A tryptophan on a helix marks this site on a BON domain-containing protein from Micromonospora. Around it lie leucines and charged residues, and facing it is an antibody Fv made of VH and VL chains.

Target sequence: MVLPWPFPDDDARPSEPSPTPPGNDDRRIAAEVTQRLNGNRLTRRQRIVVEVQNRVVILGGTVESPDVRLTAGELAWGVHGVADVCNTLRLTNRQRPRR

Starting design: VH: QVQLQQSDAELVKPGASVKISCKASGYDFTLHSIHWAKQKPEQGLEWIGYIDLVLDFIKYNEKFKGKATLTADKSSSTAYMQLNSLTSEDSAVYFCKRERPDHWGQGTTLTVSS VL: DIQMTQSPASLSVSVGETVTITCRASENINKFLAWYQQKQGKSPQLLVYAADILADGVPSRFSGSGSGTQYSLKINSLQSEDFGSYYCQHDYSYPWTFGGGTRLEIK

The two are predicted to dock like this:
Amino acid sequence: MVLPWPFPDDDARPSEPSPTPPGNDDRRIAAEVTQRLNGNRLTRRQRIVVEVQNRVVILGGTVESPDVRLTAGELAWGVHGVADVCNTLRLTNRQRPRR
Amino acid sequence: QVQLQQSDAELVKPGASVKISCKASGYDFTLHSIHWAKQKPEQGLEWIGYIDLVLDFIKYNEKFKGKATLTADKSSSTAYMQLNSLTSEDSAVYFCKRERPDHWGQGTTLTVSS
Amino acid sequence: DIQMTQSPASLSVSVGETVTITCRASENINKFLAWYQQKQGKSPQLLVYAADILADGVPSRFSGSGSGTQYSLKINSLQSEDFGSYYCQHDYSYPWTFGGGTRLEIK
């Protein structure tokens, strides 16, 4: 039973224009992808940068292993509204063979 | 229009090797991975492994280490899978697939017969 | 390896009926689950990914659901083109594994 609800700032806030589709979808997708990456044990401590443009998720940065890169791509695809994923993640230098 | 075109069906003798090709078109081959799967008649599907063309990295399902060798030629946008020391247990349809969004090759039937 | 237990193995149903196919994973796969349709002699075609997202071009009579270890594919108002084989697959960790398949036949 949860009754202390809603809080004054919810009720008292001036109505802003609702976020509209182009920017709203991309911002929501970016937030959800980031949340999924932070909640997954393989990806949460990685240096992954998420950008979203026109529902295309761009994953950049470095990861410790190829399995992490694969998982990050799948996490991004699992967000509603994603049209494509550009997975440009690379391995950190410690994961690559030395020359 | 992404397309993965696989090489033709093969009929081979036990003990031989075969190399199945998967030619990609309609996208930047070097920015994706190619996955390979095996389907035996009246059995399910199994993943063999993948080649990640961004990282130049290959991952195998442990069941197929030593049996399968994955390679790619970026200049021809073609992935390859070689199967060695063939037995009748290797008779199957083999598929290549690009990572999402999904695109599958049409399949290559391998028949290993004495 | 994560095991996918798919049921039923086969169904015989009539056009217009509603069917549900289930998959159970041997451990939590956190909605990393896809459903494929395969017609005889063809490659698999993606229907659903991430447990509940319809792939492009898939009719809305298909729907996926589930979380944790339990997942379902539902087909409402079954059409003649829906007969064939169905597979679930997790993509939570490598190796990815498929369920044993469900063969959907005309009654």

All structures and outcomes here are predictions from a structural model, unverified by measurement. Numbering runs sequentially along each chain rather than by an antibody scheme. Binder residues carry VH or VL, and unprefixed residues belong to the target. Each mutant is compared with the template, the best design so far, initially the starting design.

Problem: VL Ile53, in CDR-L2, rests against Gly78 and His80. Can VL I53K be regarded as beneficial for predicted engagement of the target?

Solution: No, it is detrimental, and the template stays. The model cannot place the mutant reliably. Lysine probably suits this spot poorly because it brings a charge to a largely nonpolar contact.

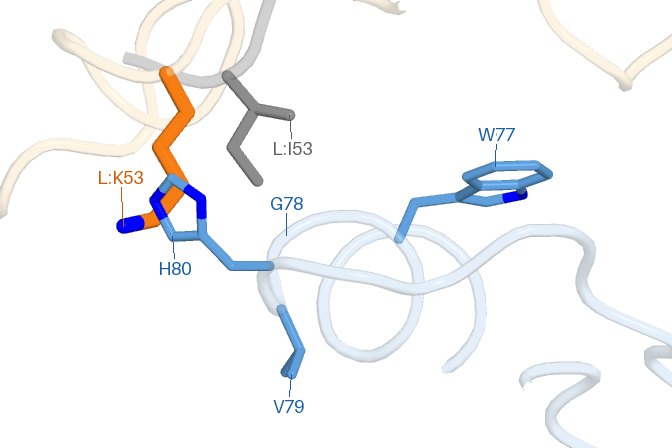
VL I53K laid onto the template's pose near Gly78 and His80, with the old side chain gray, the new one orange and target residues blue. Each close-up shows one of several predicted models, with close polar atoms joined by dashes; the text follows the consensus of the predictions, so the two can differ.

Problem: VH Ser33, in CDR-H1, only grazes Arg69. What is the expected affinity change for VH S33D?

Solution: A decrease, with no dependable pose, so serine remains. Aspartate might seem a natural partner for Arg69, but VH Asp52 already pairs with it, and a second carboxylate nearby may be unwelcome.

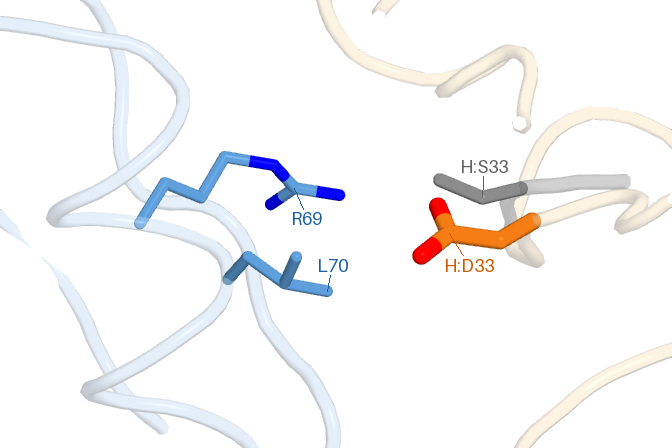
VH S33D laid onto the template's pose beside Arg69 and Leu70.

Problem: VH Tyr50 in CDR-H2 lies against Leu70, VH Glu99 in CDR-H3 brushes Arg69, and VL Phe32 in CDR-L1 covers Thr71, Glu74 and Leu75. With VH Y50H/VH E99S/VL F32Q, is the binder predicted to become less sticky?

Solution: Yes, less sticky, and the mutations are dropped. The pose is uncertain. Replacing two aromatic rings with more polar groups plausibly weakens packing on the helix, though no single mutation can be blamed.

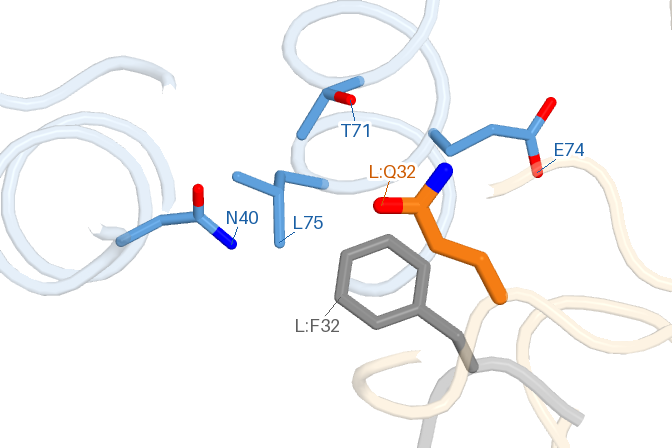
VL F32Q with Thr71, Glu74 and Leu75.

Problem: VL Asp52, in CDR-L2, makes only glancing contact with His80. Is VL D52N predicted to benefit engagement?

Solution: No, it is detrimental, and aspartate is kept. No trustworthy pose emerges. Asparagine preserves the size and removes the charge, but so faint a contact does little to explain the loss.

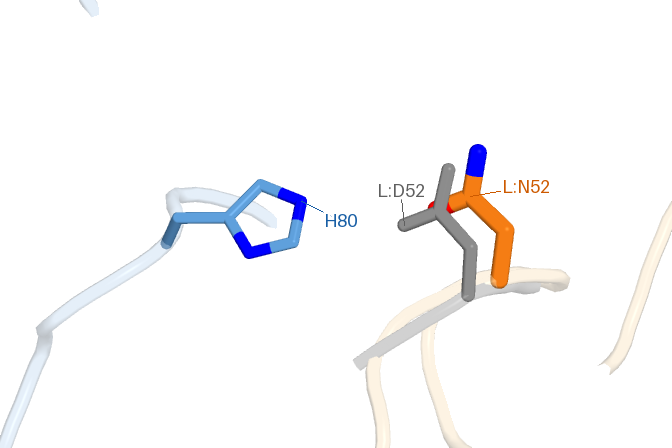
VL D52N near His80.

Problem: VH Leu55, in CDR-H2, nestles among Pro66, Arg69, Arg90 and Leu91. VL Ile53 touches Gly78 and His80, while VL Asp91 in CDR-L3 presses against the like-charged Glu74. What is the expected affinity change for VH L55F/VL I53S/VL D91E?

Solution: A decrease, leaving the template unchanged and the mutant's placement unresolved. Phenylalanine may crowd the leucine's niche, serine offers less packing surface, and glutamate retains the repulsive charge. Any of these could contribute.

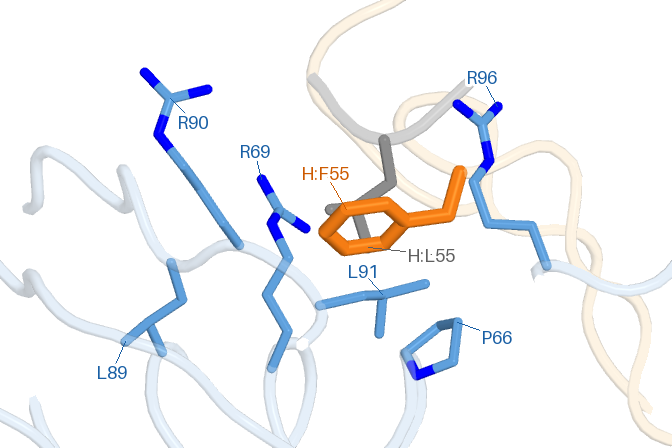
VH L55F among Pro66, Arg69, Arg90 and Leu91.

Problem: VH Tyr50 sets its ring against Leu70. With VH Y50M alone, does the modelled binder become less sticky?

Solution: Yes, less sticky, so tyrosine stays. The model finds no convincing arrangement. Methionine is hydrophobic but flexible, and like the earlier histidine it may fail to replace tyrosine's broad ring and hydroxyl.

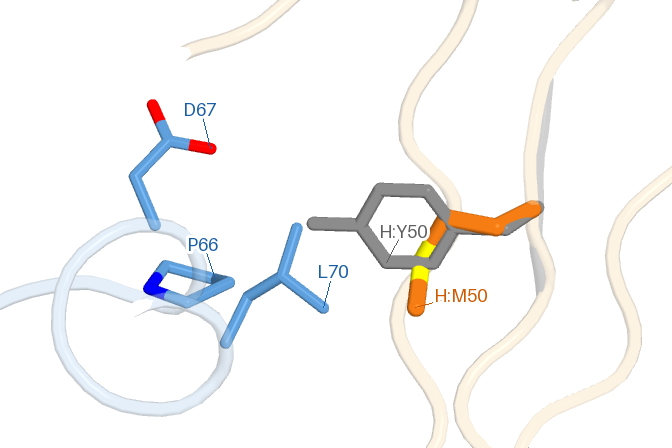
VH Y50M laid onto the template's pose near Pro66, Asp67 and Leu70.

Problem: In CDR-H2, VH Asp52 forms a salt bridge with Arg69, and VH Lys59 forms one with Asp67. In CDR-L2, VL Ala50 sits against Gly78. Can VH D52E/VH K59R/VL A50V be regarded as beneficial for predicted engagement?

Solution: No, it is detrimental and is set aside, with its pose in doubt. The charges are conserved, but longer side chains may misalign the salt bridges, and valine may be too bulky against the glycine. These effects cannot be separated.

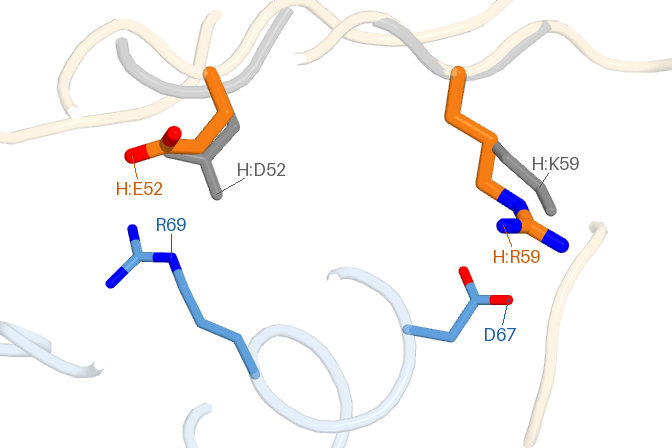
VH D52E/VH K59R laid onto the template's pose with Arg69 and Asp67.

Problem: VL Ile53 still meets Gly78 and His80. What is the expected affinity change for VL I53L?

Solution: A decrease, and isoleucine is retained. The mutant has no reliable placement. Since the two residues are isomers, shape probably matters here as well as hydrophobicity.

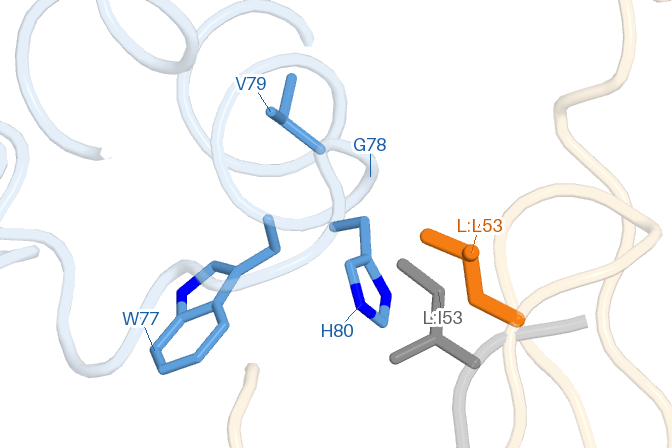
VL I53L beside Gly78, Val79 and His80.

Problem: VH Ser33 sits at the edge of contact with Arg69. With VH S33T, is the binder predicted to become less sticky?

Solution: No, it becomes stickier, and this mutant becomes the template. VH Thr33 lightly touches both Arg69 and Leu70. Elsewhere, VL Tyr94 settles against Asp67, while VL Trp96 loses contact with Leu70. The extra methyl group may help by adding uncharged surface near the leucine, though such light contacts are only a partial explanation.

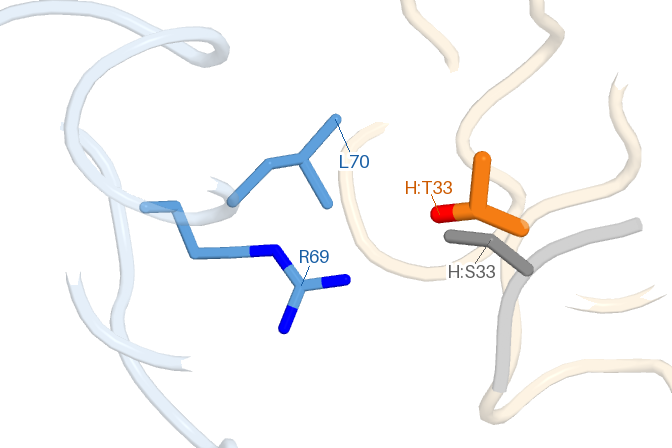
VH S33T with Arg69 and Leu70.

Problem: In the new template, VL Ile53 rests on Gly78 alone. Is VL I53L predicted to benefit engagement in this setting?

Solution: No, it is detrimental again and is not adopted. The pose is again uncertain, suggesting that the change in VH does nothing to accommodate leucine's different branching.

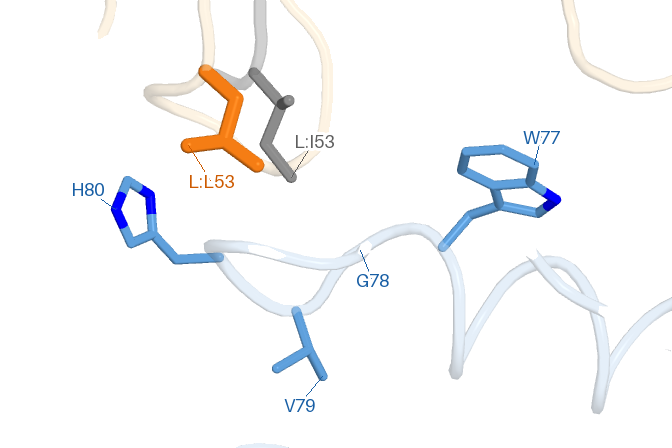
VL I53L, on the template carrying VH Thr33, near Gly78 and His80.

Problem: Starting from the same contact between VL Ile53 and Gly78, what is the expected affinity change for VL I53H?

Solution: A large decrease, so the template stands. No credible pose is found. Histidine's polar ring may be costly to strip of water against a surface that offers it little in return.

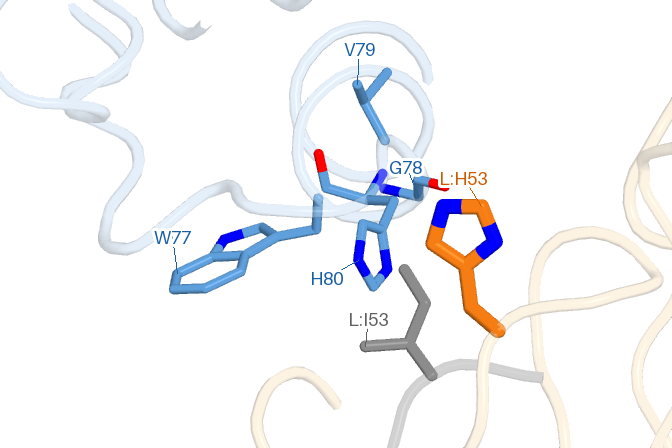
VL I53H near Trp77, Gly78, Val79 and His80.

Problem: VL Asp52 now has no consistent contact with the target. With VL D52Q, does the modelled binder become less sticky?

Solution: Yes, less sticky, and aspartate stays. The mutant's position is unsettled, and contacts do not explain the result. Both amides tried here remove a negative charge, which hints at an indirect role for that charge.

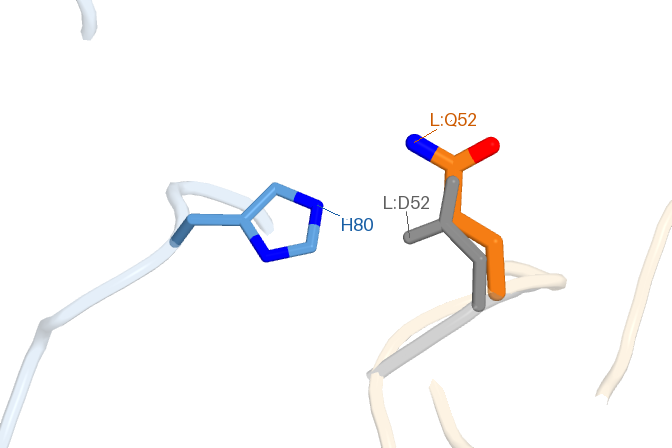
VL D52Q near His80.

Problem: VH Val54, in CDR-H2, leans on Arg69 and makes a backbone hydrogen bond to Arg90. Can VH V54T be regarded as beneficial for predicted engagement?

Solution: No, it is detrimental and is discarded. The model gives no firm pose. Threonine has nearly valine's shape but swaps a methyl for a hydroxyl, which likely sits less well against the hydrocarbon part of Arg69.

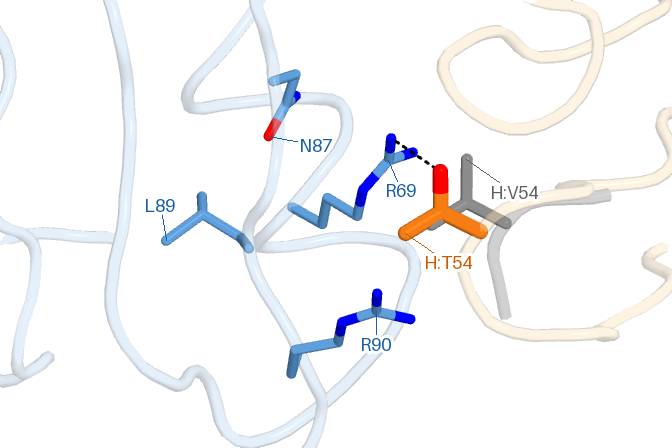
VH V54T with Arg69, Asn87, Leu89 and Arg90.

Problem: VL Asp91 lies close to Glu74, and both are negatively charged. What is the expected affinity change for VL D91N?

Solution: A large increase, and the mutation joins the template. VL Asn91 forms a hydrogen bond with Glu74. The likely reason is that an amide of nearly the same size replaces repulsion with a hydrogen-bond donor, something the earlier glutamate could not offer.

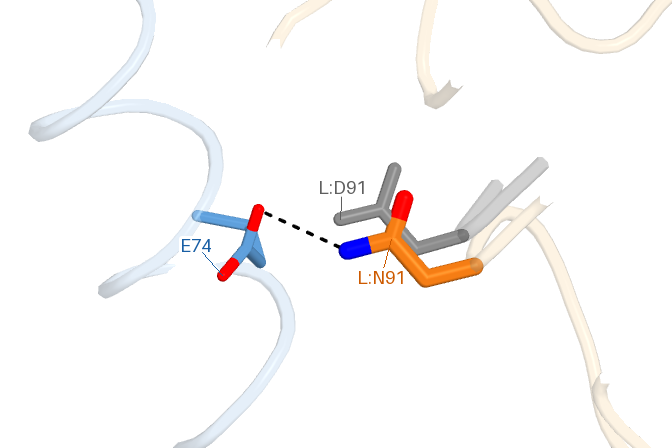
VL D91N facing Glu74.

Problem: VH Thr33 skims Arg69 and Leu70, VH Glu99 now lies near the like-charged Glu74, and VL Ile53 contacts Gly78, Val79 and His80. With VH T33Y/VH E99Y/VL I53F, is the binder predicted to become less sticky?

Solution: No, it becomes stickier, and all three mutations enter the template. VH Tyr33 packs against Leu70, VH Tyr99 lies against Glu74 and hydrogen-bonds to it, and VL Phe53 covers the same residues as the isoleucine. Elsewhere, VH Val54 gains packing with Arg90, VL Tyr94 hydrogen-bonds to Asp67, and VL Trp96 returns to Leu70. In exchange, Asp67 loses its hydrogen bond with VH Tyr50 and its salt bridge with VH Lys59, and Glu74 loses its salt bridge with VH Arg100. Added packing and relief of repulsion may outweigh these losses, but the credit belongs to the set as a whole.

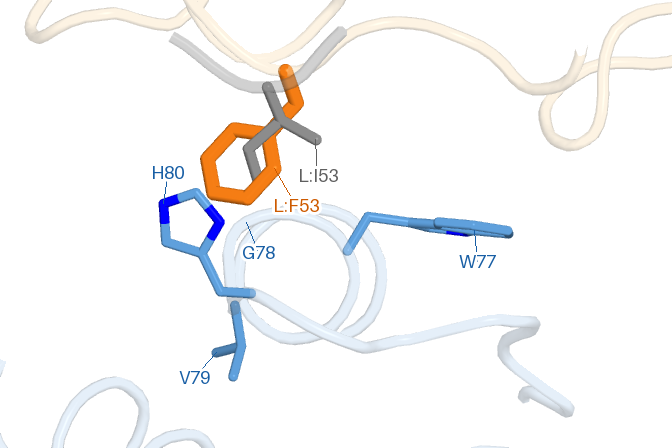
VL I53F with Gly78, Val79 and His80.

Problem: VH Tyr33 covers Leu70, VH Val54 touches Arg69 and Arg90 and holds a backbone hydrogen bond to the latter, and VL Phe32 lies against Glu74. Is VH Y33G/VH V54A/VL F32G predicted to benefit engagement?

Solution: No, it is strongly detrimental, and the template is kept. The complex has no dependable arrangement. Removing two rings and trimming the valine probably leaves gaps, and the glycines may loosen their loops, though the individual costs are unknown.

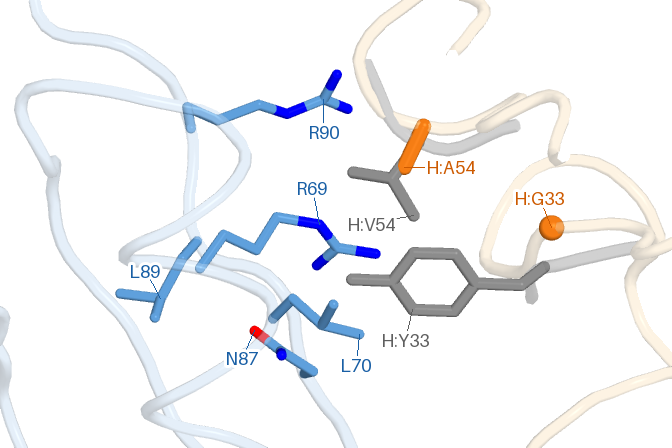
VH Y33G/VH V54A laid onto the template's pose near Arg69, Leu70 and Arg90.

The best design overall carries VH S33Y/VH E99Y/VL I53F/VL D91N relative to the start. It is predicted to bind far better, with a confidently modelled interface.

Final design: VH: QVQLQQSDAELVKPGASVKISCKASGYDFTLHYIHWAKQKPEQGLEWIGYIDLVLDFIKYNEKFKGKATLTADKSSSTAYMQLNSLTSEDSAVYFCKRYRPDHWGQGTTLTVSS VL: DIQMTQSPASLSVSVGETVTITCRASENINKFLAWYQQKQGKSPQLLVYAADFLADGVPSRFSGSGSGTQYSLKINSLQSEDFGSYYCQHNYSYPWTFGGGTRLEIK

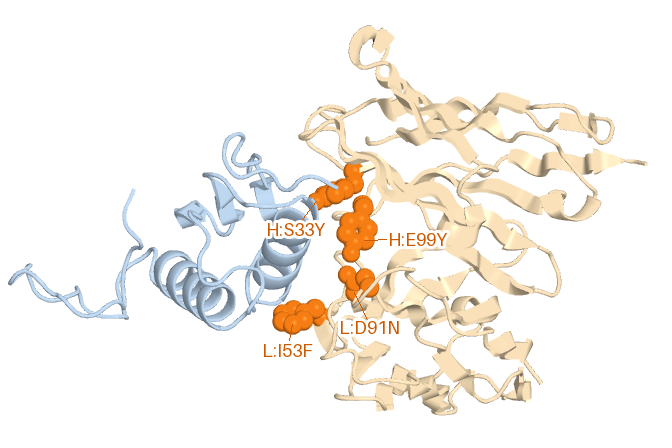
The whole final complex, with the target pale blue, the binder pale orange and side chains that differ from the start shown as orange spheres.

The predictions favor neutral hydrogen-bond donors around Glu74, supplied by VL Asn91 and VH Tyr99, with the VL position giving the clearest single gain. They also favor aromatic cover along the helix: VH Tyr33 and VL Trp96 on Leu70, VL Phe32 on Glu74, and VH Phe57 on Pro66. Trp77 is enclosed by VH Arg100, VH Pro101 and the framework residue VL Tyr49, while VL Tyr94 hydrogen-bonds to Asp67.

Around Arg69, the favored arrangement is a salt bridge from VH Asp52 alongside nonpolar VH Val54 and VH Leu55, which also reach Arg90. The stretch from Gly78 to His80 appears to want a well-fitting hydrophobic residue at VL position 53, either isoleucine or the phenylalanine that arrives with other mutations.

The predictions argue against acids near Glu74, aspartate at VH position 33, threonine at VH position 54, and lysine, histidine or leucine at VL position 53. They also discourage stripping away the packing side chains, or replacing VH Tyr50 or VL Asp52 on the assumption that a residue with little direct contact is free to change.